# Reading an antibody interface with a stress responsive A/B barrel domain

The target is a stress responsive A/B barrel domain from Actinomycetes. Its site is a mostly helical surface with a few loop residues, and the binder is an antibody Fv.

Target sequence: MHHHVIVFRWKPEADPEAIRKLADGLRDLAASLPGVVSYACGTDLGMRTGNDDFGISAVFESADALQTYLDHPTHRGLVSTYASLLLADKHGLQFAEENS

Starting design: VH: DVQLQESGPSLVKPSQTLSLTCSVTGDSSIGNLLSWIRKFPGNRLEYMGYVLGEVIISYNPSLKSRISITRDTSKNQYYLDLNSVTTEDTATYYCANNNLEYWGQGTLVTVSA VL: DIVLTQSPATLSVTPGNSVSLSCRASQSVGYLRHWYQQKSHESPRLLIKYVKHRNSGIPSRFRGRGRGTRFRLSINSVETEDFGMYFCQQDGPDPFTFGGGTKLEIK

A model of the two together, with the target as the first chain:
């Protein structure tokens, strides 16, 4: 199992409609790909001061499935279109489970 | 489900602009790729370009400034313009969606004097 | 541009026998590689996506495999409906490219 965890901080002027389009596009892509175990993304709940604004938490069956998602032309297009409009900052990592 | 249909003239004279329309019904998924592909006599396929979402357009460099792909969001239609055509542009033209999973029927365009 | 070289150009087979079609990329494009079938007077049909995953409705006799720059499509027990053109395609780097095709014909 391979985990993909990303957090975003939005620009102050980030348009909520564009955020929704990015999120829907990423969910739709993940739903169309082989080897996606789970895909979740959404707005921070506001439970703690200093949190980022949005998160992606996804699980893939293999490194190959994860790389296919990351390299996908739809993923590149969504990121390049919406990241330049929306993002102030981004952090993330990918890690493998030792055992499931 | 997605359905695609190409339409436009079947004959275009050299030096004119080839203009085609792709009408899409069904899926309105965000992030969808709409592509134009052509098949030459002799079974060679060429990927011409695509539009992704509202603003991303990519063209095959071999077609450079001759090609334009645009969209009318109110009609869910996509347009291909290919300028300054020659007889070498004679081909069957397809539009395709969702990583080329859904293809139109294709339209043969002949470029002839 | 990524060049996809398909071999053989033509493959003659008796129905019931099995075949393998080759596609070699000029450089690695990972798993963003797909196979299409095109019969006379029809639009291309997506057979295999992401190297090895059959598209919906594709019979199990079609199997894809590969790694690095080399990819193959196998057809076990070829049926008469399988004759036609087969194309590999990549959608990694722009521009997206197709192979030159393999014609599968009756022996």
């Amino acid at each position: 199992m391979h985990h993909h965890v990303i957090v975003f901080r939005w620009k102050p002027e980030a348009d909520p409609e564009a955020i929704r389009k990015l999120a829907d596009g990423l969910r739709d892509l993940a739903a169309s790909l082989p080897g996606v175990v789970s895909y979740a993304c959404g707005t921070d709940l506001g439970m703690r001061t200093g949190n980022d604004d949005f998160g992606i938490s996804a699980v893939f069956e293999s490194a190959d499935a994860l790389q296919t998602y990351l390299d996908h032309p739809t993923h590149r297009g969504l990121v390049s279109t919406y990241a330049s409009l929306l993002l102030a900052d981004k952090h993330g990592l990918q890690f493998a489970e030792e055992n499931s | 489900d997605v359905q695609l249909q190409e339409s436009g003239p079947s004959l275009v004279k050299p030096s004119q602009t080839l203009s085609l329309t792709c009408s899409v019904t069904g899926d309105s998924s965000i992030g969808n790729l709409l592509s134009w592909i052509r098949k030459f006599p002799g079974n060679r396929l060429e990927y011409m370009g695509y539009v992704l979402g509202e603003v991303i357009i990519s063209y095959n460099p071999s077609l450079k400034s001759r090609i334009s792909i645009t969209r009318d969001t109110s009609k869910n239609q996509y347009y291909l313009d290919l300028n300054s055509v020659t007889t070498e542009d004679t081909a069957t033209y397809y539009c395709a969606n969702n990583n080329l999973e859904y293809w139109g029927q294709g339209t043969l365009v002949t470029v002839s004097a | 541009d990524i060049v996809l070289t398909q071999s053989p150009a033509t493959l003659s087979v008796t129905p019931g026998n099995s075949v393998s079609l080759s596609c070699r990329a000029s450089q690695s494009v990972g798993y963003l590689r797909h196979w299409y079938q095109q019969k006379s007077h029809e639009s291309p049909r997506l057979l295999i996506k992401y190297v090895k995953h059959r598209n919906s409705g594709i019979p199990s006799r079609f199997r894809g495999r590969g790694r690095g720059t080399r990819f193959r499509l196998s057809i076990n027990s070829v049926e008469t409906e399988d004759f036609g053109m087969y194309f590999c395609q990549q959608d990694g780097p722009d521009p997206f490219t197709f192979g030159g095709g393999t014609k599968l014909e009756i022996k």

All structures and binding changes here come from computer prediction, not measurement. Numbering is sequential along each chain. H: and L: mark the binder's heavy and light chains, and target residues have no prefix.

The site includes Leu33, Pro34 and His72 in loops, and Asp28, Ser32, Pro73, Thr74, Arg76, Leu78 and Thr81 in helices. Each trial makes replacements in the parent, the best design so far, and is compared with it.

## Trial 1: H:S29R/L:H53M

In what direction, if any, would H:S29R/L:H53M move binding?

Result: Predicted binding stays about level, and the parent is kept. H:Ser29 in CDR-H1 hydrogen-bonds to Asp28, whereas arginine finds no lasting partner. In CDR-L2, methionine rests against Pro34 as L:His53 does. The serine's bond appears dispensable, unless the two replacements offset each other.

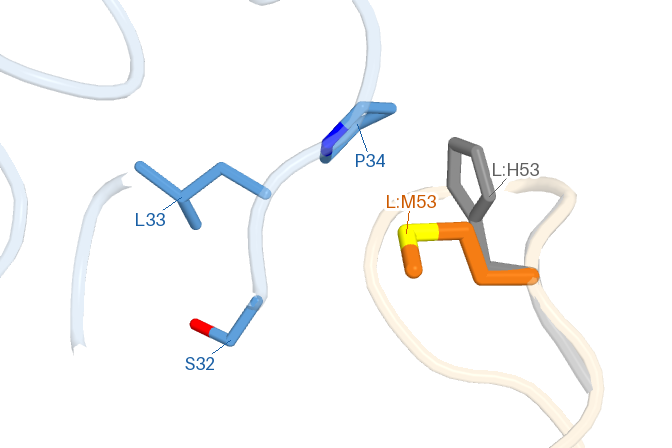
L:H53M near Ser32, Leu33 and Pro34, with the old binder overlaid on the new pose (old side chain gray, new orange, target blue). Only one of the repeated predictions is pictured each time, with dashes for its possible hydrogen bonds; the text follows the consensus of the predictions, so the two can differ.

## Trial 2: H:L33T/H:E54D

What is the binding consequence of H:L33T/H:E54D?

Result: Enhanced binding is predicted, and both replacements carry forward. Threonine gives up the contact that H:Leu33 in CDR-H1 makes with Pro73, while H:Asp54 in CDR-H2, like the glutamate, only grazes Lys21. The binder shifts, and H:Leu52 leaves Gly77. These contacts do not explain the gain.

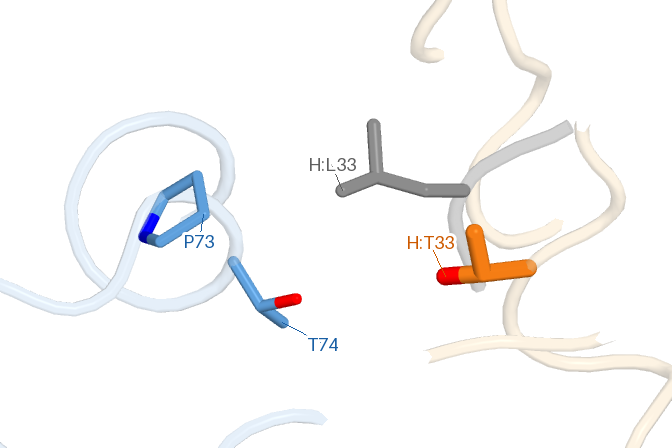
H:L33T beside Pro73 and Thr74.

## Trial 3: L:Y50T/L:H53G

Does L:Y50T/L:H53G make this a weaker binder?

Result: Yes, far weaker in the prediction, so the parent stays. L:Tyr50 in CDR-L2 lies against Leu33, Pro34, Thr68 and His72 and hydrogen-bonds to His72, while L:His53 also covers Pro34. The variant cannot be placed reliably. Threonine and glycine are probably too small to cover the surface that the two rings occupy.

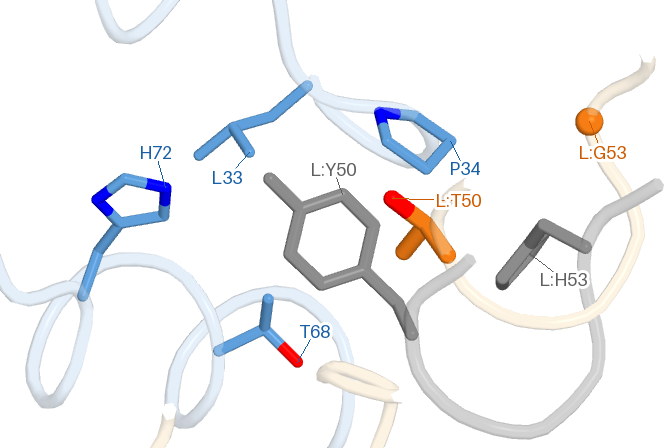
L:Y50T/L:H53G with Leu33, Pro34, Thr68 and His72.

## Trial 4: L:H53F/L:G92Q

Should L:H53F/L:G92Q bind worse than the parent?

Result: Yes, it is expected to bind worse and is dropped. Phenylalanine preserves the Pro34 contact. In CDR-L3, however, the backbone hydrogen bond from L:Gly92 to Arg76 disappears, and glutamine merely brushes that arginine. The lost bond is a plausible cause, though the pair leaves this unsettled.

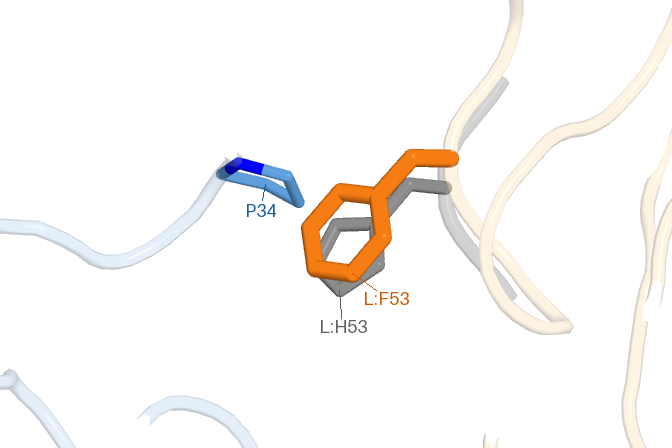
L:H53F next to Pro34.

## Trial 5: L:Y50I/L:H53I

Does L:Y50I/L:H53I compromise recognition of the target?

Result: Yes, modelled recognition suffers severely, and the parent remains. No dependable binding arrangement emerges. Isoleucine is hydrophobic, but its branched side chain offers neither a flat ring for Pro34 nor a hydrogen bond for His72. Hydrophobicity alone seems insufficient for this pair of positions.

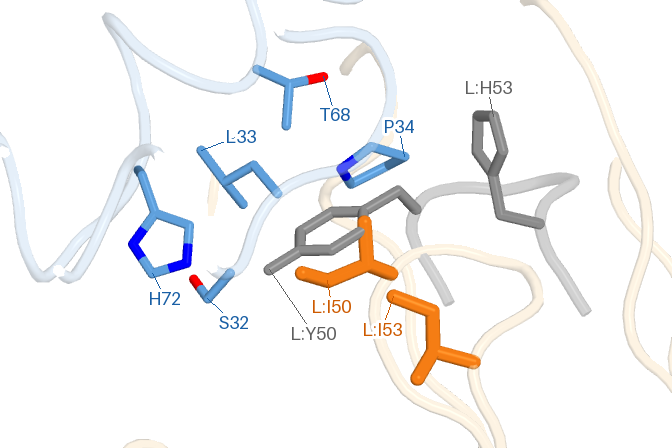
L:Y50I/L:H53I with Leu33, Pro34, Thr68 and His72.

## Trial 6: H:I56D

Which way, if any, would H:I56D move binding?

Result: Downward, by prediction, so isoleucine stays. H:Ile56 in CDR-H2 sits against Leu78 and Thr81. Aspartate meets Gly77 instead, as does H:Leu52 once the binder shifts. A carboxylate is costly to pull out of water and probably suits this largely nonpolar patch poorly.

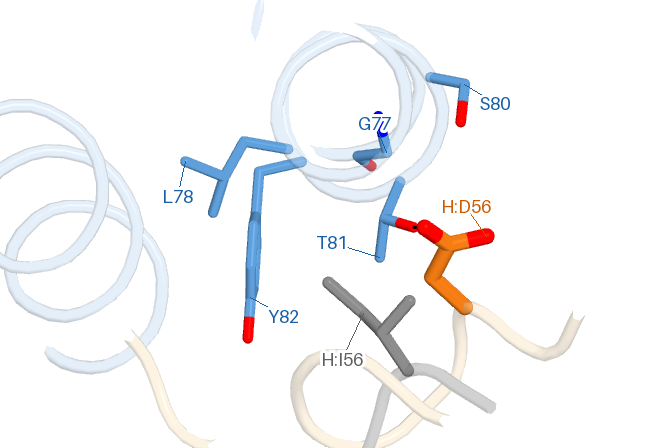
H:I56D near Gly77, Leu78 and Thr81.

## Trial 7: L:L32A/L:D91S

How would you summarise the effect of L:L32A/L:D91S on binding?

Result: Greatly reduced binding is predicted, and neither replacement is kept. In the parent, L:Leu32 in CDR-L1 touches Asp71 and His72, and L:Asp91 in CDR-L3 touches Pro73. The variant has no trustworthy placement. Shortening both side chains may remove support from this central stretch of the site.

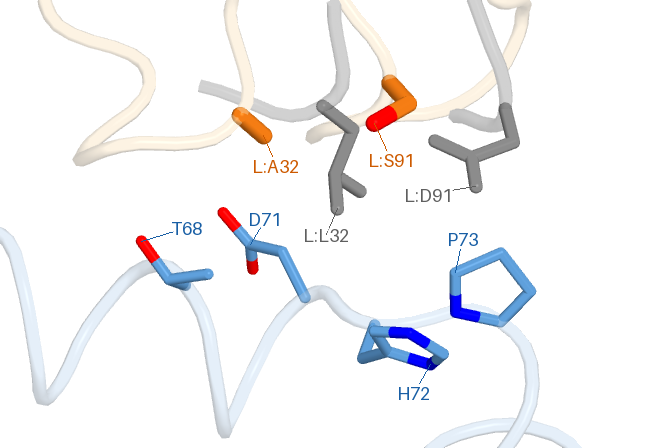
L:L32A/L:D91S with Thr68, Asp71, His72 and Pro73.

## Trial 8: H:N99D/L:G92R

Is the H:N99D/L:G92R variant a weaker binder?

Result: Yes, it is computed to be much weaker and is set aside. H:Asn99 in CDR-H3 lightly touches Ser32 and His72 in the parent, while L:Gly92 bonds to Arg76. The variant's geometry is uncertain. Aspartate could be repelled by Asp28, or arginine by Arg76, but their effects cannot be separated.

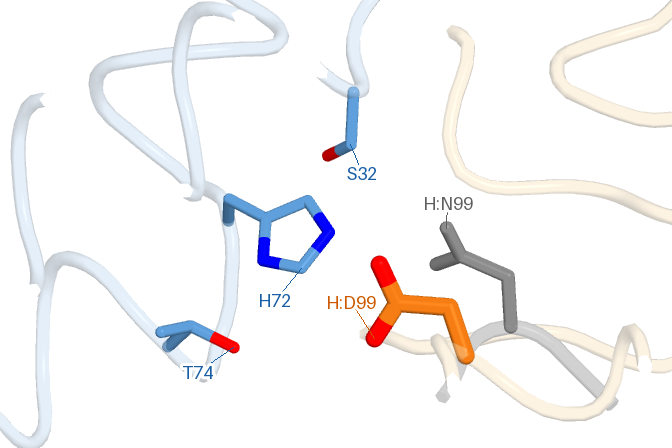
H:N99D near Ser32, His72 and Thr74.

## Trial 9: H:N32R/L:Y50F

Would you expect H:N32R/L:Y50F to bind worse than the parent?

Result: Yes, far worse in the model, with no reliable placement, so the parent stands. Phenylalanine keeps the ring of L:Tyr50 but lacks the hydroxyl for bonding to His72. That loss may matter, although swapping H:Asn32, which has no stable target contact, for a bulky, charged arginine could also be responsible.

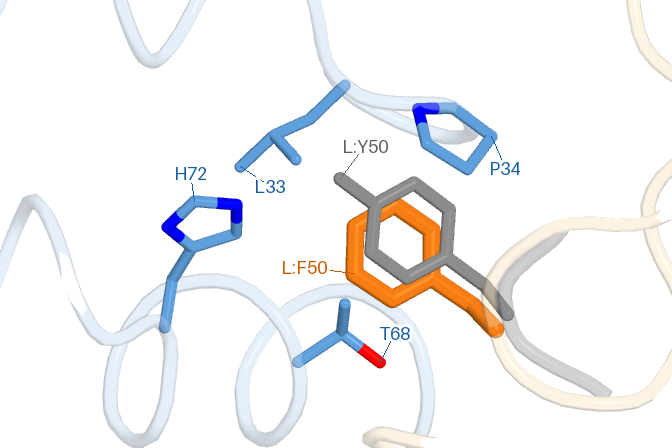
L:Y50F among Leu33, Pro34, Thr68 and His72.

## Trial 10: L:Y50E

Does L:Y50E impair recognition of the target?

Result: Yes, predicted recognition falls sharply, and tyrosine is retained. The variant has no convincing bound arrangement. This single replacement shows that L:Tyr50 matters in its own right. A flexible, charged glutamate is presumably a poor substitute for a ring lying against Leu33 and Pro34.

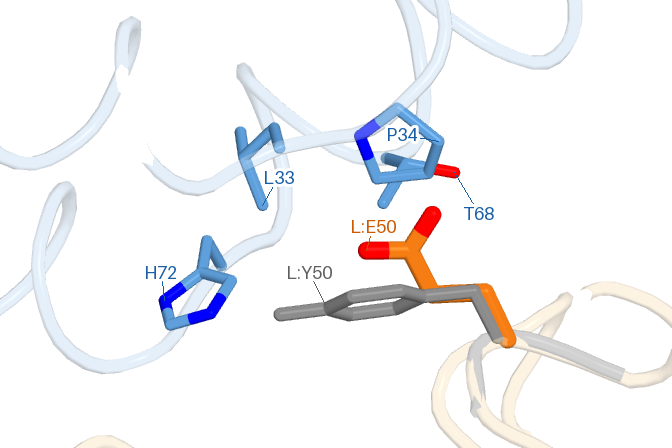
L:Y50E overlaid on the earlier design's pose, with Leu33, Pro34, Thr68 and His72.

## Trial 11: L:D91S

In what direction, if any, would L:D91S shift binding?

Result: Computed binding stays about where it is, and the parent is unchanged. Serine only skims Pro73, where aspartate makes fuller contact, so the negative charge seems unnecessary. This suggests that the large loss in trial 7 depends on L:L32A, alone or in combination with L:D91S.

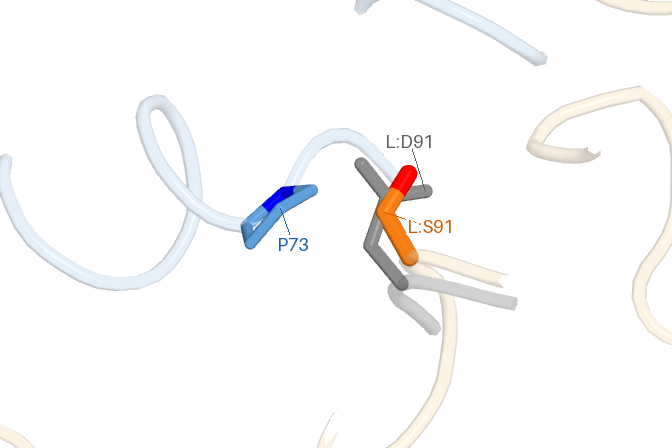
L:D91S beside Pro73.

## Trial 12: L:D91F

What does L:D91F mean for binding?

Result: Predicted binding is enhanced, and this variant becomes the parent. L:Phe91 keeps the Pro73 contact and also reaches His72. Aromatic faces pair well with proline and histidine rings, which may explain why phenylalanine outperforms both aspartate and serine here.

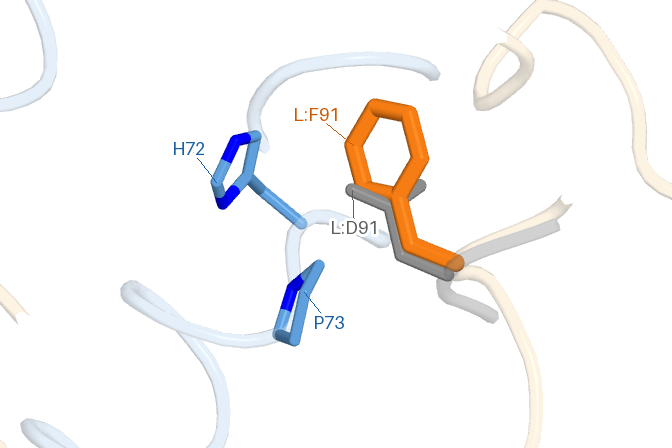
L:D91F with His72 and Pro73.

## Trial 13: L:G92S

Does L:G92S weaken the binder?

Result: Yes, weaker binding is expected, and glycine stays. Serine hydrogen-bonds to the backbone of Asp71, but the bond to Arg76 is lost, as with glutamine in trial 4. Glycine may permit a backbone shape that residues with side chains adopt less readily. One hydrogen bond need not be worth another.

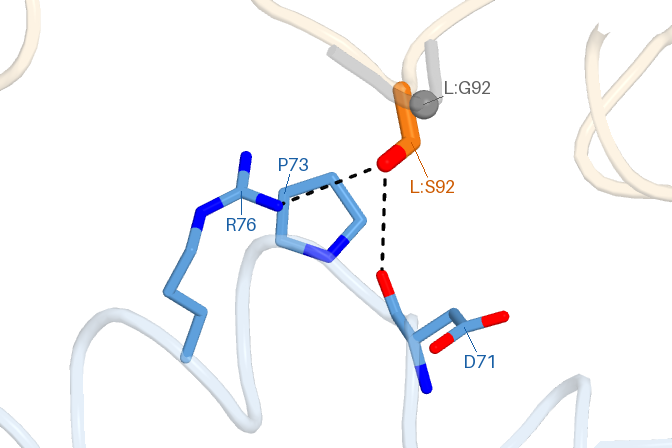
L:G92S near Asp71, Pro73 and Arg76.

## Trial 14: H:L52I

Should H:L52I bind the target worse than the parent does?

Result: No, it should bind about the same according to the model, and leucine is kept. H:Leu52 in CDR-H2 contacts Thr74 and Leu78, whereas isoleucine reaches only Thr74. The position appears to tolerate this modest change in hydrophobic shape.

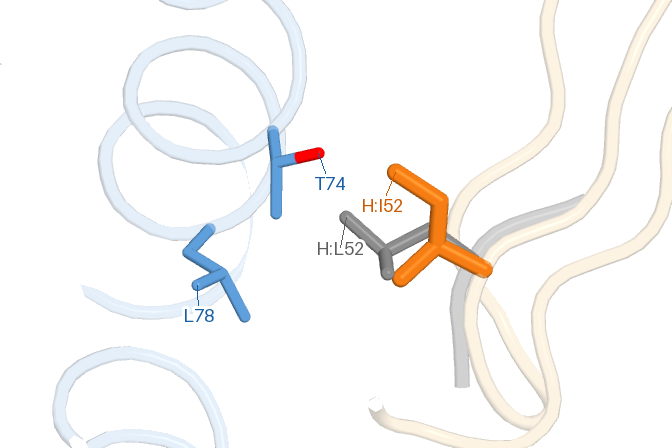
H:L52I beside Thr74 and Leu78.

## Trial 15: H:N99R/L:F91D

Is recognition of the target compromised by H:N99R/L:F91D?

Result: Yes, predicted recognition is much poorer, and the parent is retained. H:Arg99 hydrogen-bonds to Ser32 and lies against His72, where asparagine makes only glancing contacts. Meanwhile, L:Asp91 keeps Pro73 but loses His72. Undoing the gain of trial 12 probably contributes, and the arginine's own effect remains unknown.

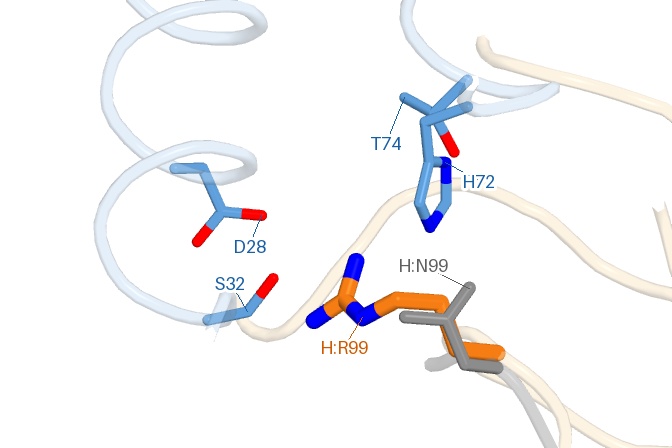
H:N99R with Asp28, Ser32, His72 and Thr74.

## Trial 16: H:V55L/H:N99Y

Which way, if any, would H:V55L/H:N99Y move binding?

Result: Upward in the prediction, and both replacements carry forward. In place of asparagine's faint contacts, H:Tyr99 fits against Asp28, Leu29, Ser32 and His72, and hydrogen-bonds to Asp28 and the Leu29 backbone. In CDR-H2, H:Leu55 settles on Leu78 and Thr81, whereas valine only grazes Thr81 and Tyr82.

Nearby, H:Tyr50 gains a hydrogen bond to Thr74, and H:Ile57 takes over from H:Leu52 against that residue. H:Ile56 leaves Leu78, and H:Asp54 loses a salt bridge with Lys21. The added packing and bonding plausibly outweigh these losses, but neither replacement can take sole credit.

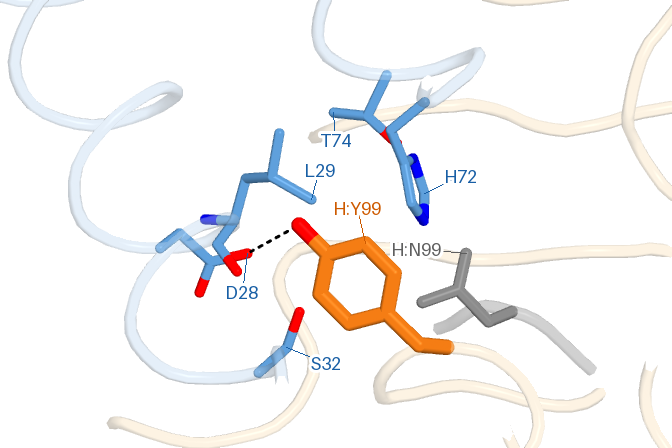
H:N99Y among Asp28, Leu29, Ser32 and His72.

## Trial 17: H:N98R/H:E101K

What is the consequence of H:N98R/H:E101K for binding?

Result: Reduced binding is predicted, so the parent stays. Neither CDR-H3 position holds a lasting target contact before or after, yet the binder moves. H:Tyr50 loses its bond to Thr74, and H:Leu52 and H:Leu55 leave Leu78. In exchange, H:Leu52 meets Thr74, H:Ile56 meets Gly77, and H:Asp54 regains its salt bridge with Lys21. The effect seems indirect, perhaps through altered loop shape or charge.

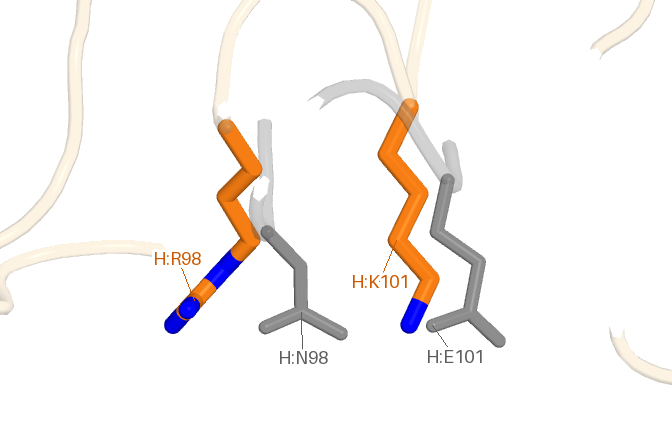
H:N98R/H:E101K, with no target residue close enough to be drawn.

## The best design

The best design comes from trial 16 and carries H:L33T/H:E54D/H:V55L/H:N99Y/L:D91F. It is predicted to bind far better than the starting design, with moderate confidence in its modelled interface.

Final design: VH: DVQLQESGPSLVKPSQTLSLTCSVTGDSSIGNTLSWIRKFPGNRLEYMGYVLGDLIISYNPSLKSRISITRDTSKNQYYLDLNSVTTEDTATYYCANNYLEYWGQGTLVTVSA VL: DIVLTQSPATLSVTPGNSVSLSCRASQSVGYLRHWYQQKSHESPRLLIKYVKHRNSGIPSRFRGRGRGTRFRLSINSVETEDFGMYFCQQFGPDPFTFGGGTKLEIK

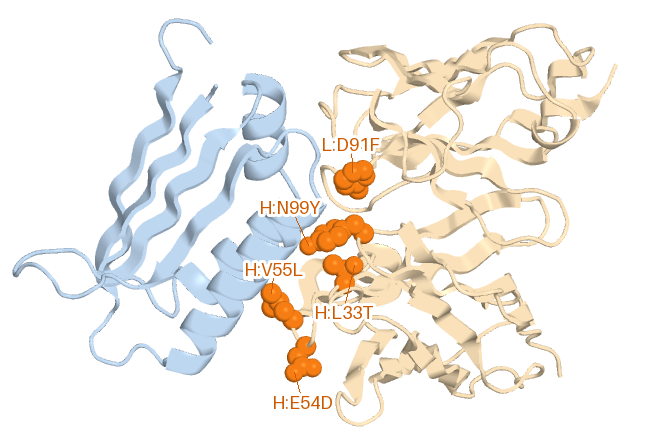
The whole final complex, with the target pale blue, the binder pale orange and side chains that differ from the start as orange spheres.

## What this target wants from a binder

The predictions favor aromatic side chains around His72. L:Tyr50 spans Leu33, Pro34, Thr68 and His72, and every variant lacking it fares far worse. L:Phe91 against His72 and Pro73 supplies the one gain traced to a single replacement. H:Tyr99 adds packing and hydrogen bonds toward Asp28 and Leu29, though its benefit is seen only together with H:Leu55.

Around this core, the predictions favor glycine at L:92 for its backbone bond to Arg76, probably leucine at L:32, and nonpolar CDR-H2 side chains facing Leu78 and Thr81. H:29, H:52 and L:53 appear to allow some variation.

They disfavor aspartate at H:56, small or aliphatic substitutes for the two CDR-L2 rings, and the positively charged pair H:N98R/H:E101K, which lowers predicted binding without any steady contact of its own.